# Designing a nanobody against an Enterobacter SMI1/KNR4 family protein

A glutamate on a β-strand, with a phenylalanine, a tyrosine and several cysteines nearby, marked the centre of this site on an SMI1/KNR4 family protein from Enterobacter. All structures and outcomes below were computed, and none was checked at the bench.

Target sequence: MKYFLPILHTKRSGILTIDDYYKDLVVNKKILAENFIPFAIDGGGFPYCVGINDGAVCFCDLENQEEIYLEPNFEIFIGKIIPQDKAW

Starting nanobody: DVQLVESGGGLVQAGGSLGLSCAASGTSRGFLKVGWYRQAPGKQREMVATSTRTGMTKYADSAKGRFTISRDNAKNTVYLQMNSLKPEDTAVYYCNYVQYVSSNYEEDYWGQGTQVTVSS

In silico complex, binder last:
């Protein structure tokens, strides 16, 4: 996973947002079904998504059209990607 | 227990169209992926079309432009619309449903198959 998508643009950022990816993948290209929210991408620009209806987190391989199930909900997913031994 | 009911097979003339359906029952859990596979006599079973839970579709090269997979999540039903049918499309068609059981384990379910015969 390369980075989380921001919610808002700034005038000068150029960084694509959650809404930009949703409009592109769900609304315009119809590659992904409604009610799936891309919230992060990998190094190839492929999205990590959460389903609004089921809460499950997946990775979408847009090159091979495969969905990889990751975690049953976002809280568990986040808990696995934040190292527990990084105390501050 | 998960049960799959396939329908829509039969005999059709070349150039014709046929719609297949496969309804899943016996579970309240959603499916990660659904799809259609086929097996002709003397050949290995091959993927025809798949659709992920997120709506991504994949087609075999032989099906592109002629076949369309769709799904109705409310009815747990997957469809295959087959147009411009050719004799080489003759096969037993199987629906396949993939369901996650836990974060590390998936189960898949297969229908008993429905015969599609395309005459010249």
């Amino acid at each position: 996973m390369k980075y989380f998508l921001p919610i808002l643009h700034t005038k000068r950022s150029g960084i694509l947002t959650i809404d930009d990816y949703y409009k592109d993948l769900v609304v315009n290209k119809k590659i992904l079904a409604e009610n799936f929210i891309p919230f992060a991408i990998d190094g190839g620009g492929f999205p990590y998504c959460v389903g609004i209806n089921d809460g499950a987190v997946c990775f979408c391989d847009l090159e091979n059209q495969e969905e990889i199930y990751l975690e049953p909900n976002f809280e568990i997913f986040i808990g696995k990607i934040i190292p527990q031994d990084k105390a501050w | 227990d998960v049960q799959l009911v396939e329908s829509g097979g039969g005999l059709v003339q070349a150039g014709g169209s046929l719609g297949l359906s496969c309804a899943a029952s016996g579970t309240s859990r959603g499916f990660l992926k659904v799809g259609w596979y086929r097996q002709a006599p003397g050949k290995q079973r091959e993927m025809v079309a798949t659709s992920t839970r997120t709506g991504m579709t994949k087609y075999a090269d032989s099906a592109k432009g002629r076949f369309t997979i769709s799904r109705d999540n409310a009815k747990n039903t997957v469809y295959l619309q087959m147009n411009s049918l050719k004799p080489e499309d003759t096969a037993v068609y199987y629906c396949n449903y993939v369901q996650y059981v836990s974060s590390n384990y998936e189960e898949d379910y297969w229908g008993q198959g429905t015969q599609v015969t395309v005459s010249s």

That glutamate was target Glu67. From the binder's CDR2, Arg53 formed a salt bridge with it, Thr54 hydrogen-bonded to it, and Thr52 and Met56 rested against it. Binder Lys33 and Lys58 paired with target Glu66, while binder Leu32 and Tyr100 leaned on target Tyr69.

Every swap was made in the binder, starting from the incumbent, meaning the best design up to that point.

## 1. Thr54Leu and Met56Asn

With Thr54Leu and Met56Asn, predicted binding was greatly diminished. No reliable pose emerged. In CDR2, Thr54 had hydrogen-bonded to target Ala33 and Glu67, and Met56 had covered target Leu32 and Cys60. Losing either the hydroxyl or the long nonpolar side chain could have been responsible.

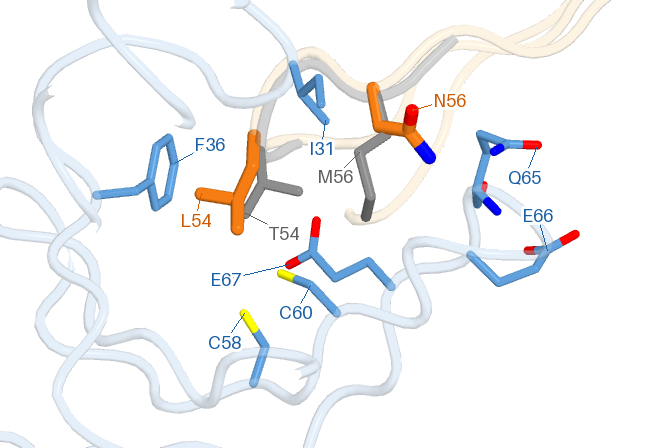
Thr54Leu and Met56Asn overlaid on the earlier pose near target Phe36, Cys60 and Glu67, with old side chains gray, new ones orange and target residues blue. Throughout, dashed lines are the polar contacts of just the one model drawn; the description keeps to bonds found in a majority of the models.

## 2. Ser103Pro

Predicted affinity after Ser103Pro was essentially unchanged. Neither serine nor proline at this CDR3 position kept hold of the target, and the starting design remained the incumbent.

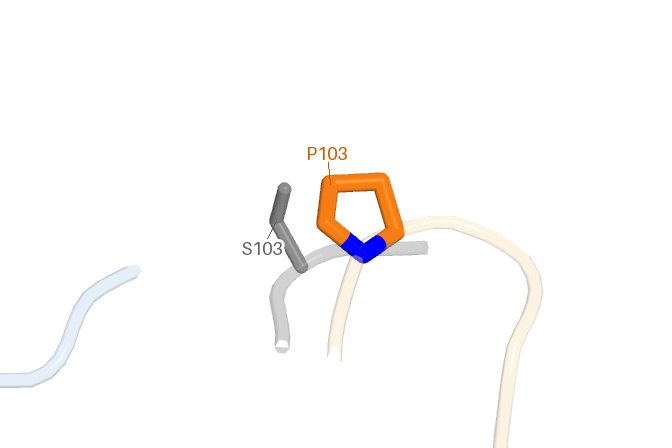
Ser103Pro, with the old binder overlaid on the new pose and no target residue near enough to draw.

## 3. Phe31Arg, Arg53Ile and Ser103Pro

Together, Phe31Arg, Arg53Ile and Ser103Pro raised the modelled affinity, and all three were carried forward. In CDR1, Phe31 had made no lasting contact, whereas Arg31 formed a salt bridge with target Asp54 and hydrogen bonds to target Tyr69 and the backbones of Asp54 and Pro72.

In CDR2, Ile53 gave up the arginine's salt bridges to target Asp54 and Glu67 but added packing against Cys58 and Tyr69, surfaces that suit a hydrocarbon side chain. Binder Pro103 now lay on target Tyr69, Leu70 and Pro72. Since proline alone had done little, the gain probably required at least one of the other swaps.

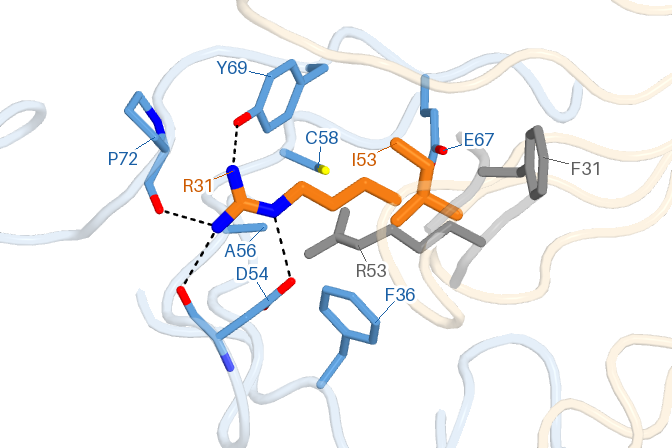
Arg53Ile and Phe31Arg among target Phe36, Asp54, Cys58, Glu67 and Tyr69.

## 4. Ile53Val and Ser102Asn

In terms of predicted binding, Ile53Val with Ser102Asn was neither a gain nor a loss, so the incumbent stayed. The shorter valine kept target Phe36 but no longer reached Cys58 or Tyr69, and binder Arg31 lost its hydrogen bonds. New packing by binder Thr54 and Pro103 may have compensated. CDR3 position 102 only grazed target Tyr69 either way.

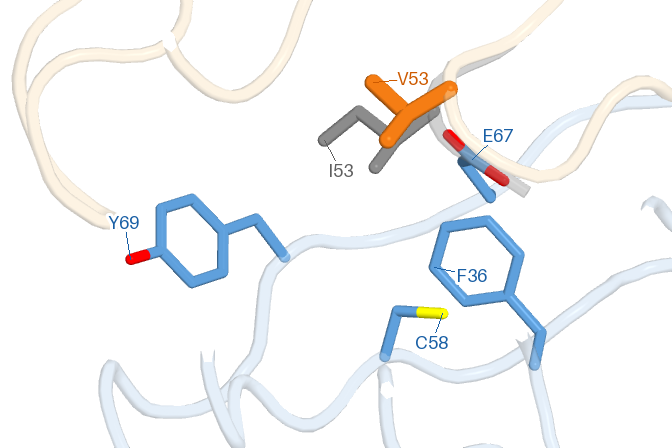
Ile53Val beside target Phe36, Cys58, Glu67 and Tyr69.

## 5. Thr54Lys and Thr57Arg

The mutant with Thr54Lys and Thr57Arg was expected to bind far less avidly than the incumbent. It could not be placed with confidence. Binder Thr57 had merely brushed target Gln65, but Thr54 had nestled against target Phe36, Cys58 and Cys60, making a long, charged lysine there the likelier culprit.

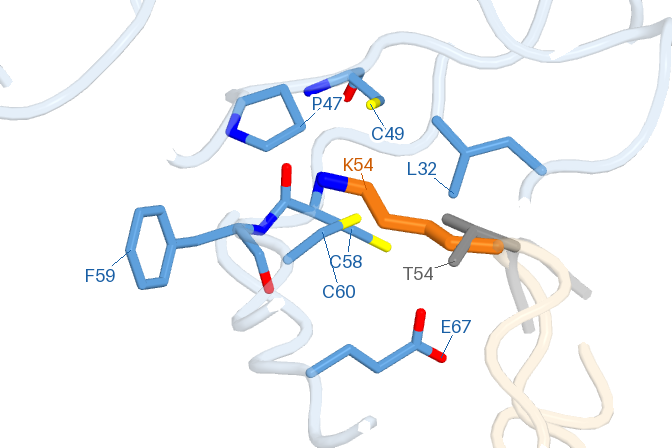
Thr54Lys overlaid on the earlier pose near target Cys49, Cys58, Cys60 and Glu67.

## 6. Thr52Tyr

In the Thr52Tyr mutant, computed binding was sharply diminished. Binder Thr52 had touched and hydrogen-bonded to target Glu67, while tyrosine yielded no dependable complex. An aromatic ring was probably too bulky where CDR2 met the target strand.

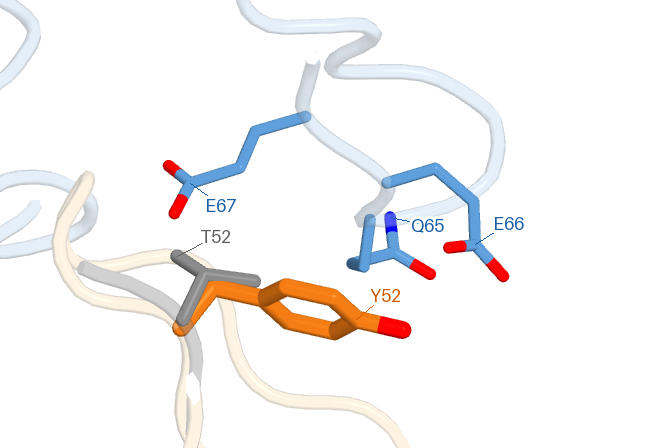
Thr52Tyr overlaid on the earlier pose beside target Gln65, Glu66 and Glu67.

## 7. Ile53Val and Asn104Tyr

Predicted affinity after Ile53Val and Asn104Tyr was greatly reduced, and the pose became uncertain. Valine had been tolerated in mutant 4, which cast suspicion on the CDR3 tyrosine. Yet binder Asn104 had no stable target partner, so the contacts did not explain the drop.

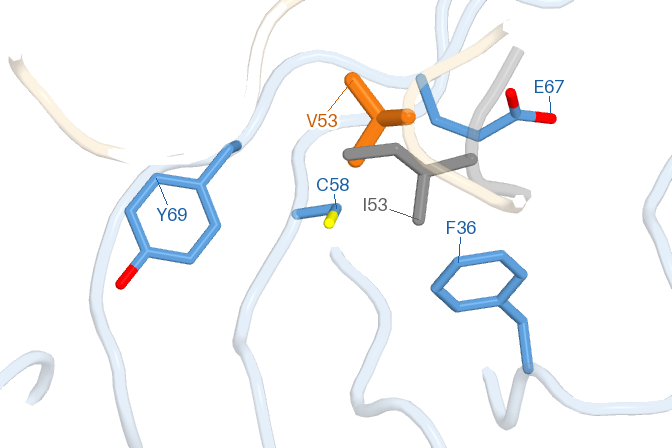
Ile53Val near target Phe36, Cys58, Glu67 and Tyr69.

## 8. Ile53Val and Met56Leu

Relative to the incumbent, Ile53Val with Met56Leu neither raised nor lowered modelled affinity appreciably, and the pair was not kept. Binder Leu56 retained target Ile31, Leu62 and Gln65 but lost methionine's wider reach and its backbone hydrogen bond to Ile31. Binder Val53 again fell short of target Cys58 and Tyr69.

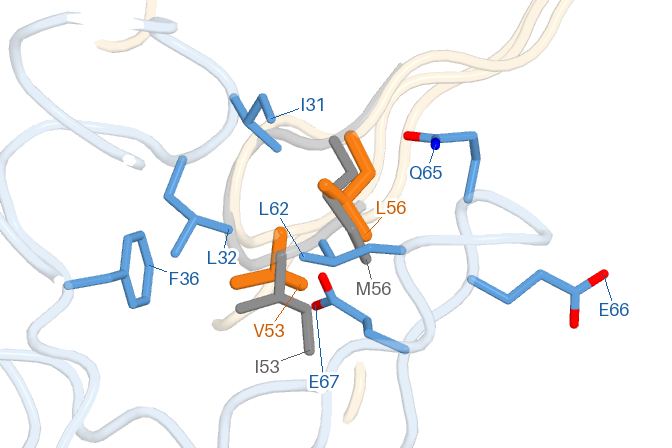
Met56Leu and Ile53Val among target Ile31, Phe36, Leu62, Gln65 and Glu67.

## 9. Met56Leu and Glu106Tyr

For predicted binding, Met56Leu with Glu106Tyr was an improvement, and this mutant became the incumbent. With Ile53 in place, binder Leu56 sat against target Ile31, Cys60, Leu62 and Gln65, a largely nonpolar patch. Binder Thr54 gained packing on target Glu67, as did Pro103 on target Glu71.

CDR3 position 106 held no persistent contact before or after, although removing a negative charge might help against an acidic site. Neither swap could be credited separately.

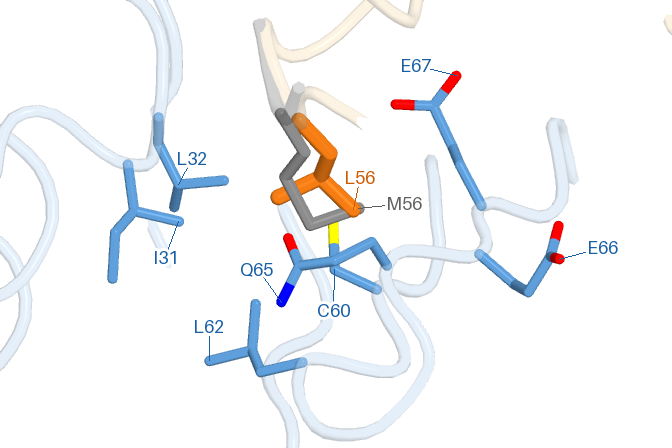
Met56Leu among target Ile31, Leu32, Cys60, Leu62 and Gln65.

## 10. Thr52Tyr and Pro103Met

The binder with Thr52Tyr and Pro103Met was predicted to bind much less avidly. No trustworthy pose was found. Tyrosine had already fared badly alone, so this said little about replacing Pro103, which had lain along target Tyr69 through Pro72.

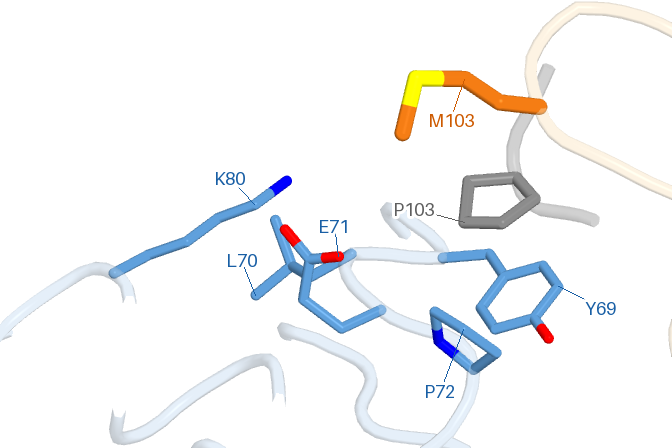
Pro103Met overlaid on the earlier pose near target Tyr69, Leu70, Glu71 and Pro72.

## 11. Pro103Met

With Pro103Met alone, modelled binding was severely diminished, again without a credible pose. Proline's compact fit along target Tyr69 through Pro72, or its stiffening of CDR3, had apparently become important, and flexible methionine was a poor substitute.

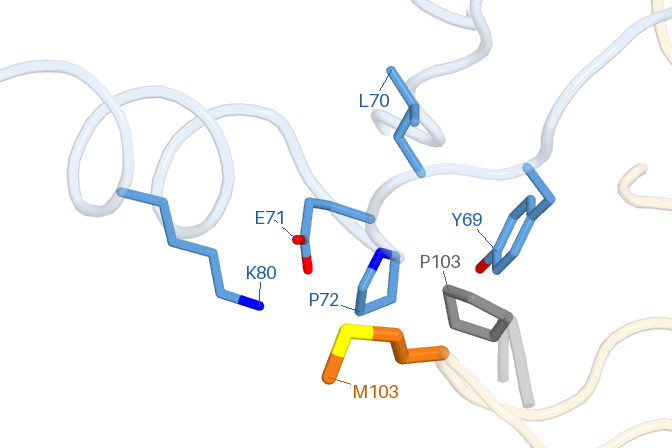
Pro103Met beside target Tyr69, Leu70, Glu71, Pro72 and Lys80.

## 12. Tyr100Leu

Computed affinity after Tyr100Leu was heavily reduced. In CDR3, Tyr100 had rested on target Tyr69, whereas the leucine mutant had no well-defined placement. The broad, flat ring probably offered something a branched aliphatic chain could not.

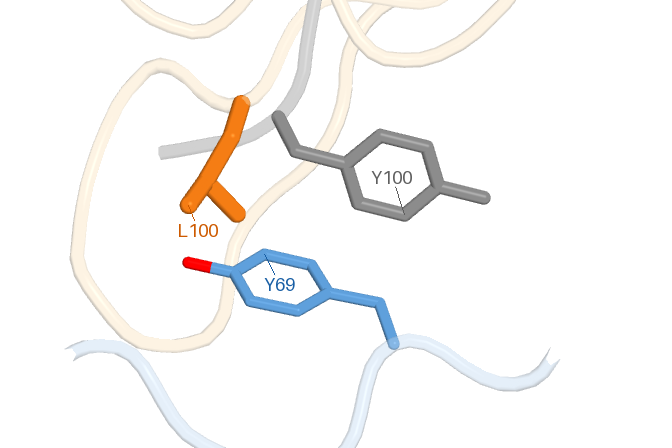
Tyr100Leu overlaid on the earlier pose beside target Tyr69.

## 13. Thr52Gly

Thr52Gly raised predicted affinity relative to the incumbent and was carried forward. Glycine surrendered the hydrogen bond to target Glu67 and scarcely touched it. However, binder Thr54 now reached target Cys49, and binder Leu56 reached target Glu66 and Glu67. Removing the side chain plausibly let CDR2 settle closer, consistent with tyrosine's poor showing here.

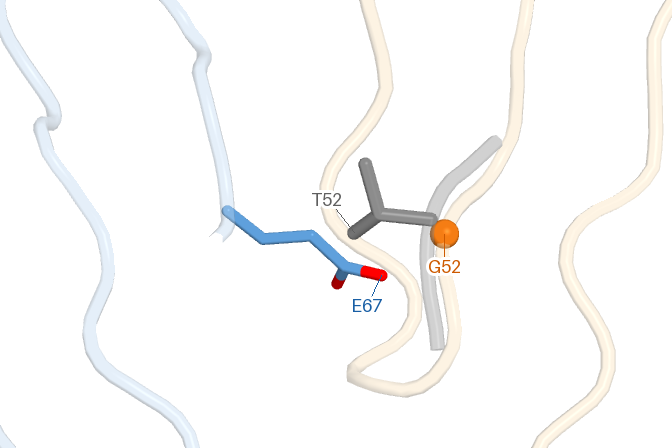
Thr52Gly beside target Glu67.

## 14. Ile53Arg and Gln99Thr

In predicted binding, Ile53Arg with Gln99Thr was a large step backward, leaving no convincing pose. Binder Ile53 had fitted among target Phe36, Cys58 and Tyr69, while Gln99 in CDR3 had no regular contact. The starting design had accommodated Arg53, so perhaps it now competed with binder Arg31 near target Asp54. An indirect effect of Thr99 remained possible.

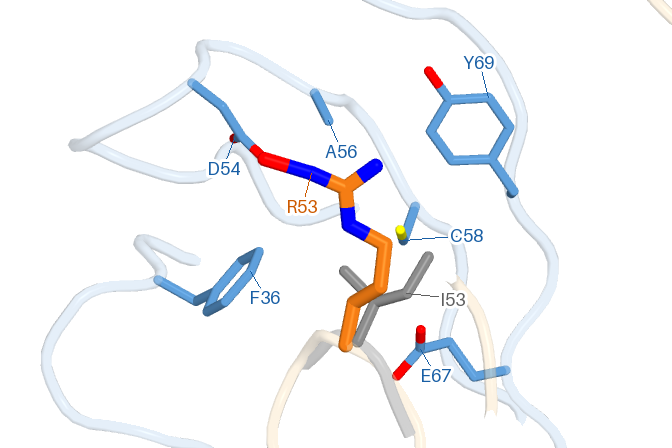
Ile53Arg among target Phe36, Asp54, Cys58, Glu67 and Tyr69.

## 15. Gly30Ala, Ile53Val and Thr57Ile

The mutant with Gly30Ala, Ile53Val and Thr57Ile was expected to bind less avidly than the incumbent. Binder positions 30 and 57 stayed at the fringe. Val53 lost packing on target Glu67 and Tyr69, binder Arg31 on target Asp54, and binder Thr54 on target Cys49, suggesting a looser fit.

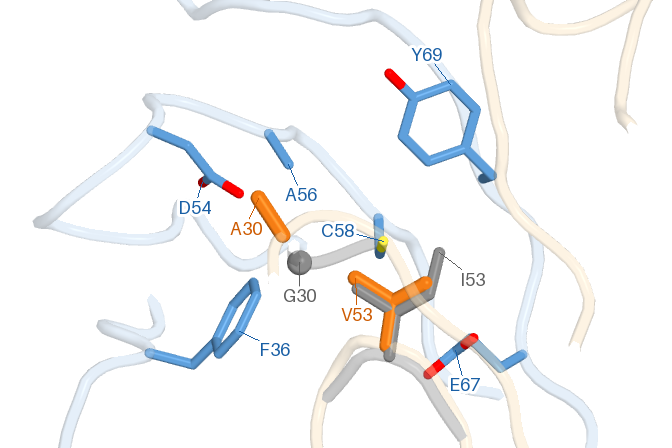
Ile53Val and Gly30Ala near target Phe36, Asp54, Cys58 and Tyr69.

## 16. Tyr100Arg

In the Tyr100Arg mutant, predicted binding was strongly diminished. Arginine still lay against target Tyr69, but binder Ile53 lost target Phe36 and binder Pro103 lost target Glu71. Although binder Arg31 gained a salt bridge to target Asp54, the ring seemed to matter more, perhaps by positioning the other loops.

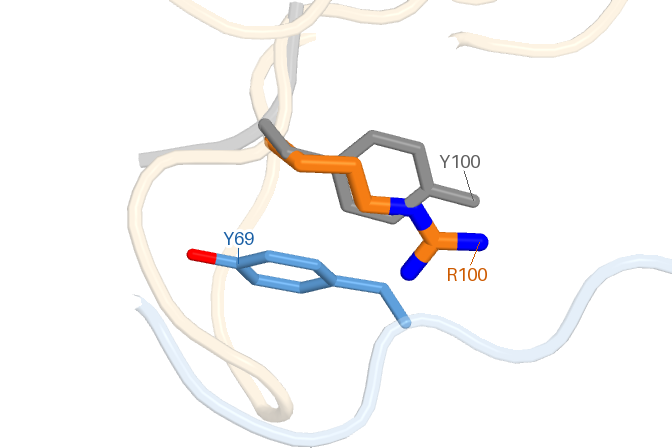
Tyr100Arg beside target Tyr69.

## 17. Ile53Val

Modelled affinity after Ile53Val alone was reduced. Valine kept target Phe36 and Cys58 but lost packing on Glu67 and Tyr69, and binder Thr54 slipped from target Cys49. Isoleucine's extra carbon evidently helped in this incumbent. In mutants 4 and 8, companion swaps or the earlier background may have masked the cost.

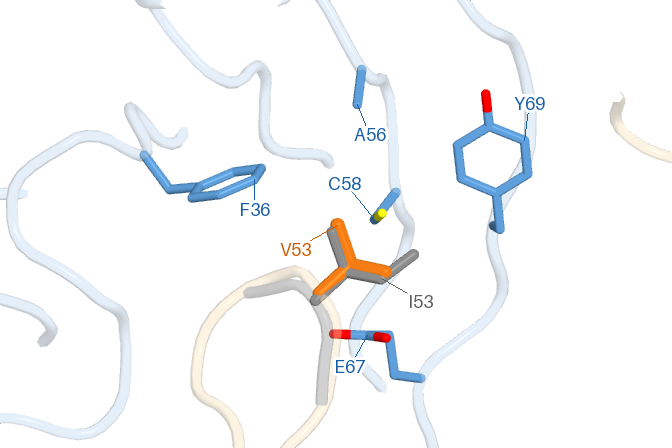
Ile53Val among target Phe36, Ala56, Cys58, Glu67 and Tyr69.

## 18. Gly30His, Arg31Tyr and Thr54Ile

Combining Gly30His, Arg31Tyr and Thr54Ile lowered computed affinity drastically. No secure pose remained. Binder Gly30 had been peripheral, but the other swaps removed Arg31's hydrogen-bonding guanidinium and the Thr54 hydroxyl facing target Glu67. Either loss could have contributed.

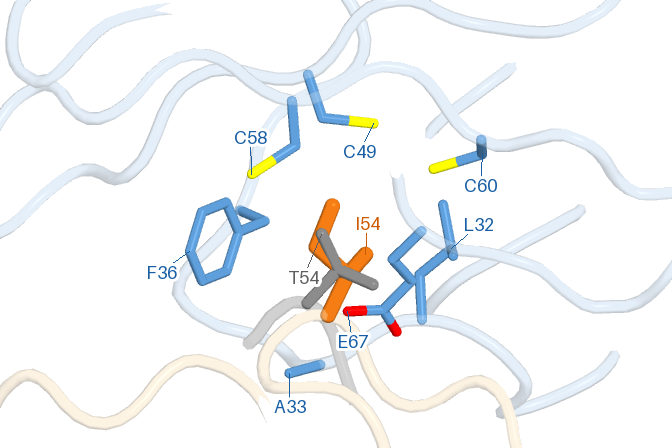
Thr54Ile among target Ala33, Phe36, Cys49, Cys58, Cys60 and Glu67.

## 19. Arg31Tyr, Ile53Leu and Pro103Arg

For predicted binding, Arg31Tyr with Ile53Leu and Pro103Arg was a major step backward. Binder Leu53 preserved most of isoleucine's packing, but Tyr31 found no lasting partner and Arg103 only skimmed target Leu70 and Glu71. The damage probably came from CDR1 and CDR3 losing their hold.

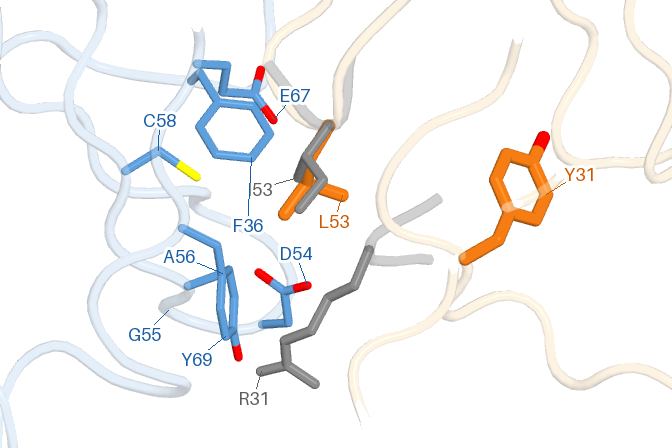
Ile53Leu and Arg31Tyr near target Phe36, Asp54, Cys58 and Tyr69.

## The final design and the target's preferences

The best design was mutant 13, carrying Phe31Arg, Thr52Gly, Arg53Ile, Met56Leu, Ser103Pro and Glu106Tyr. Its predicted binding was far better than the starting design's, with moderate confidence in the modelled interface.

Final sequence: DVQLVESGGGLVQAGGSLGLSCAASGTSRGRLKVGWYRQAPGKQREMVATSGITGLTKYADSAKGRFTISRDNAKNTVYLQMNSLKPEDTAVYYCNYVQYVSPNYYEDYWGQGTQVTVSS

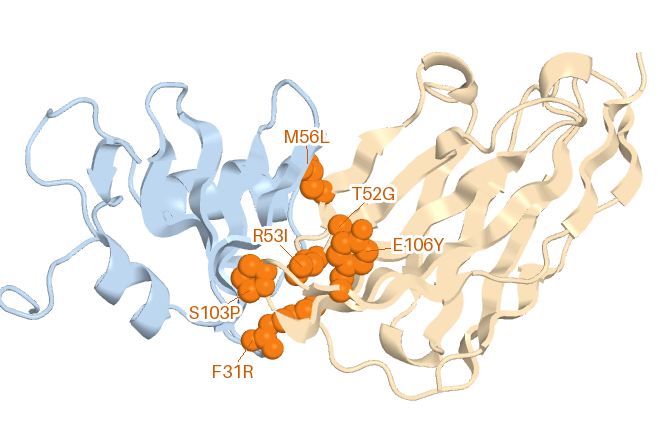
The final complex, with the target pale blue, the binder pale orange and side chains that differ from the start as orange spheres.

The predictions favored a compact CDR2 seated against target Glu67. That meant glycine at binder position 52, isoleucine at 53 spanning target Phe36 and Tyr69, and threonine at 54, which combined hydrogen bonding with a snug fit against the target's cysteines. Nonpolar Leu56 extended the binder's footprint, and its Lys58, never varied, paired with target Glu66.

Around target Tyr69, the predictions favored a hydrogen-bonding arginine at binder position 31, an aromatic ring at 100 and a rigid proline at 103. Single swaps argued against bulk at 52, a shorter chain at 53, leucine or arginine at 100, and methionine at 103. Replacing binder Arg31 or Thr54 also looked best avoided, although that evidence came only from combined swaps.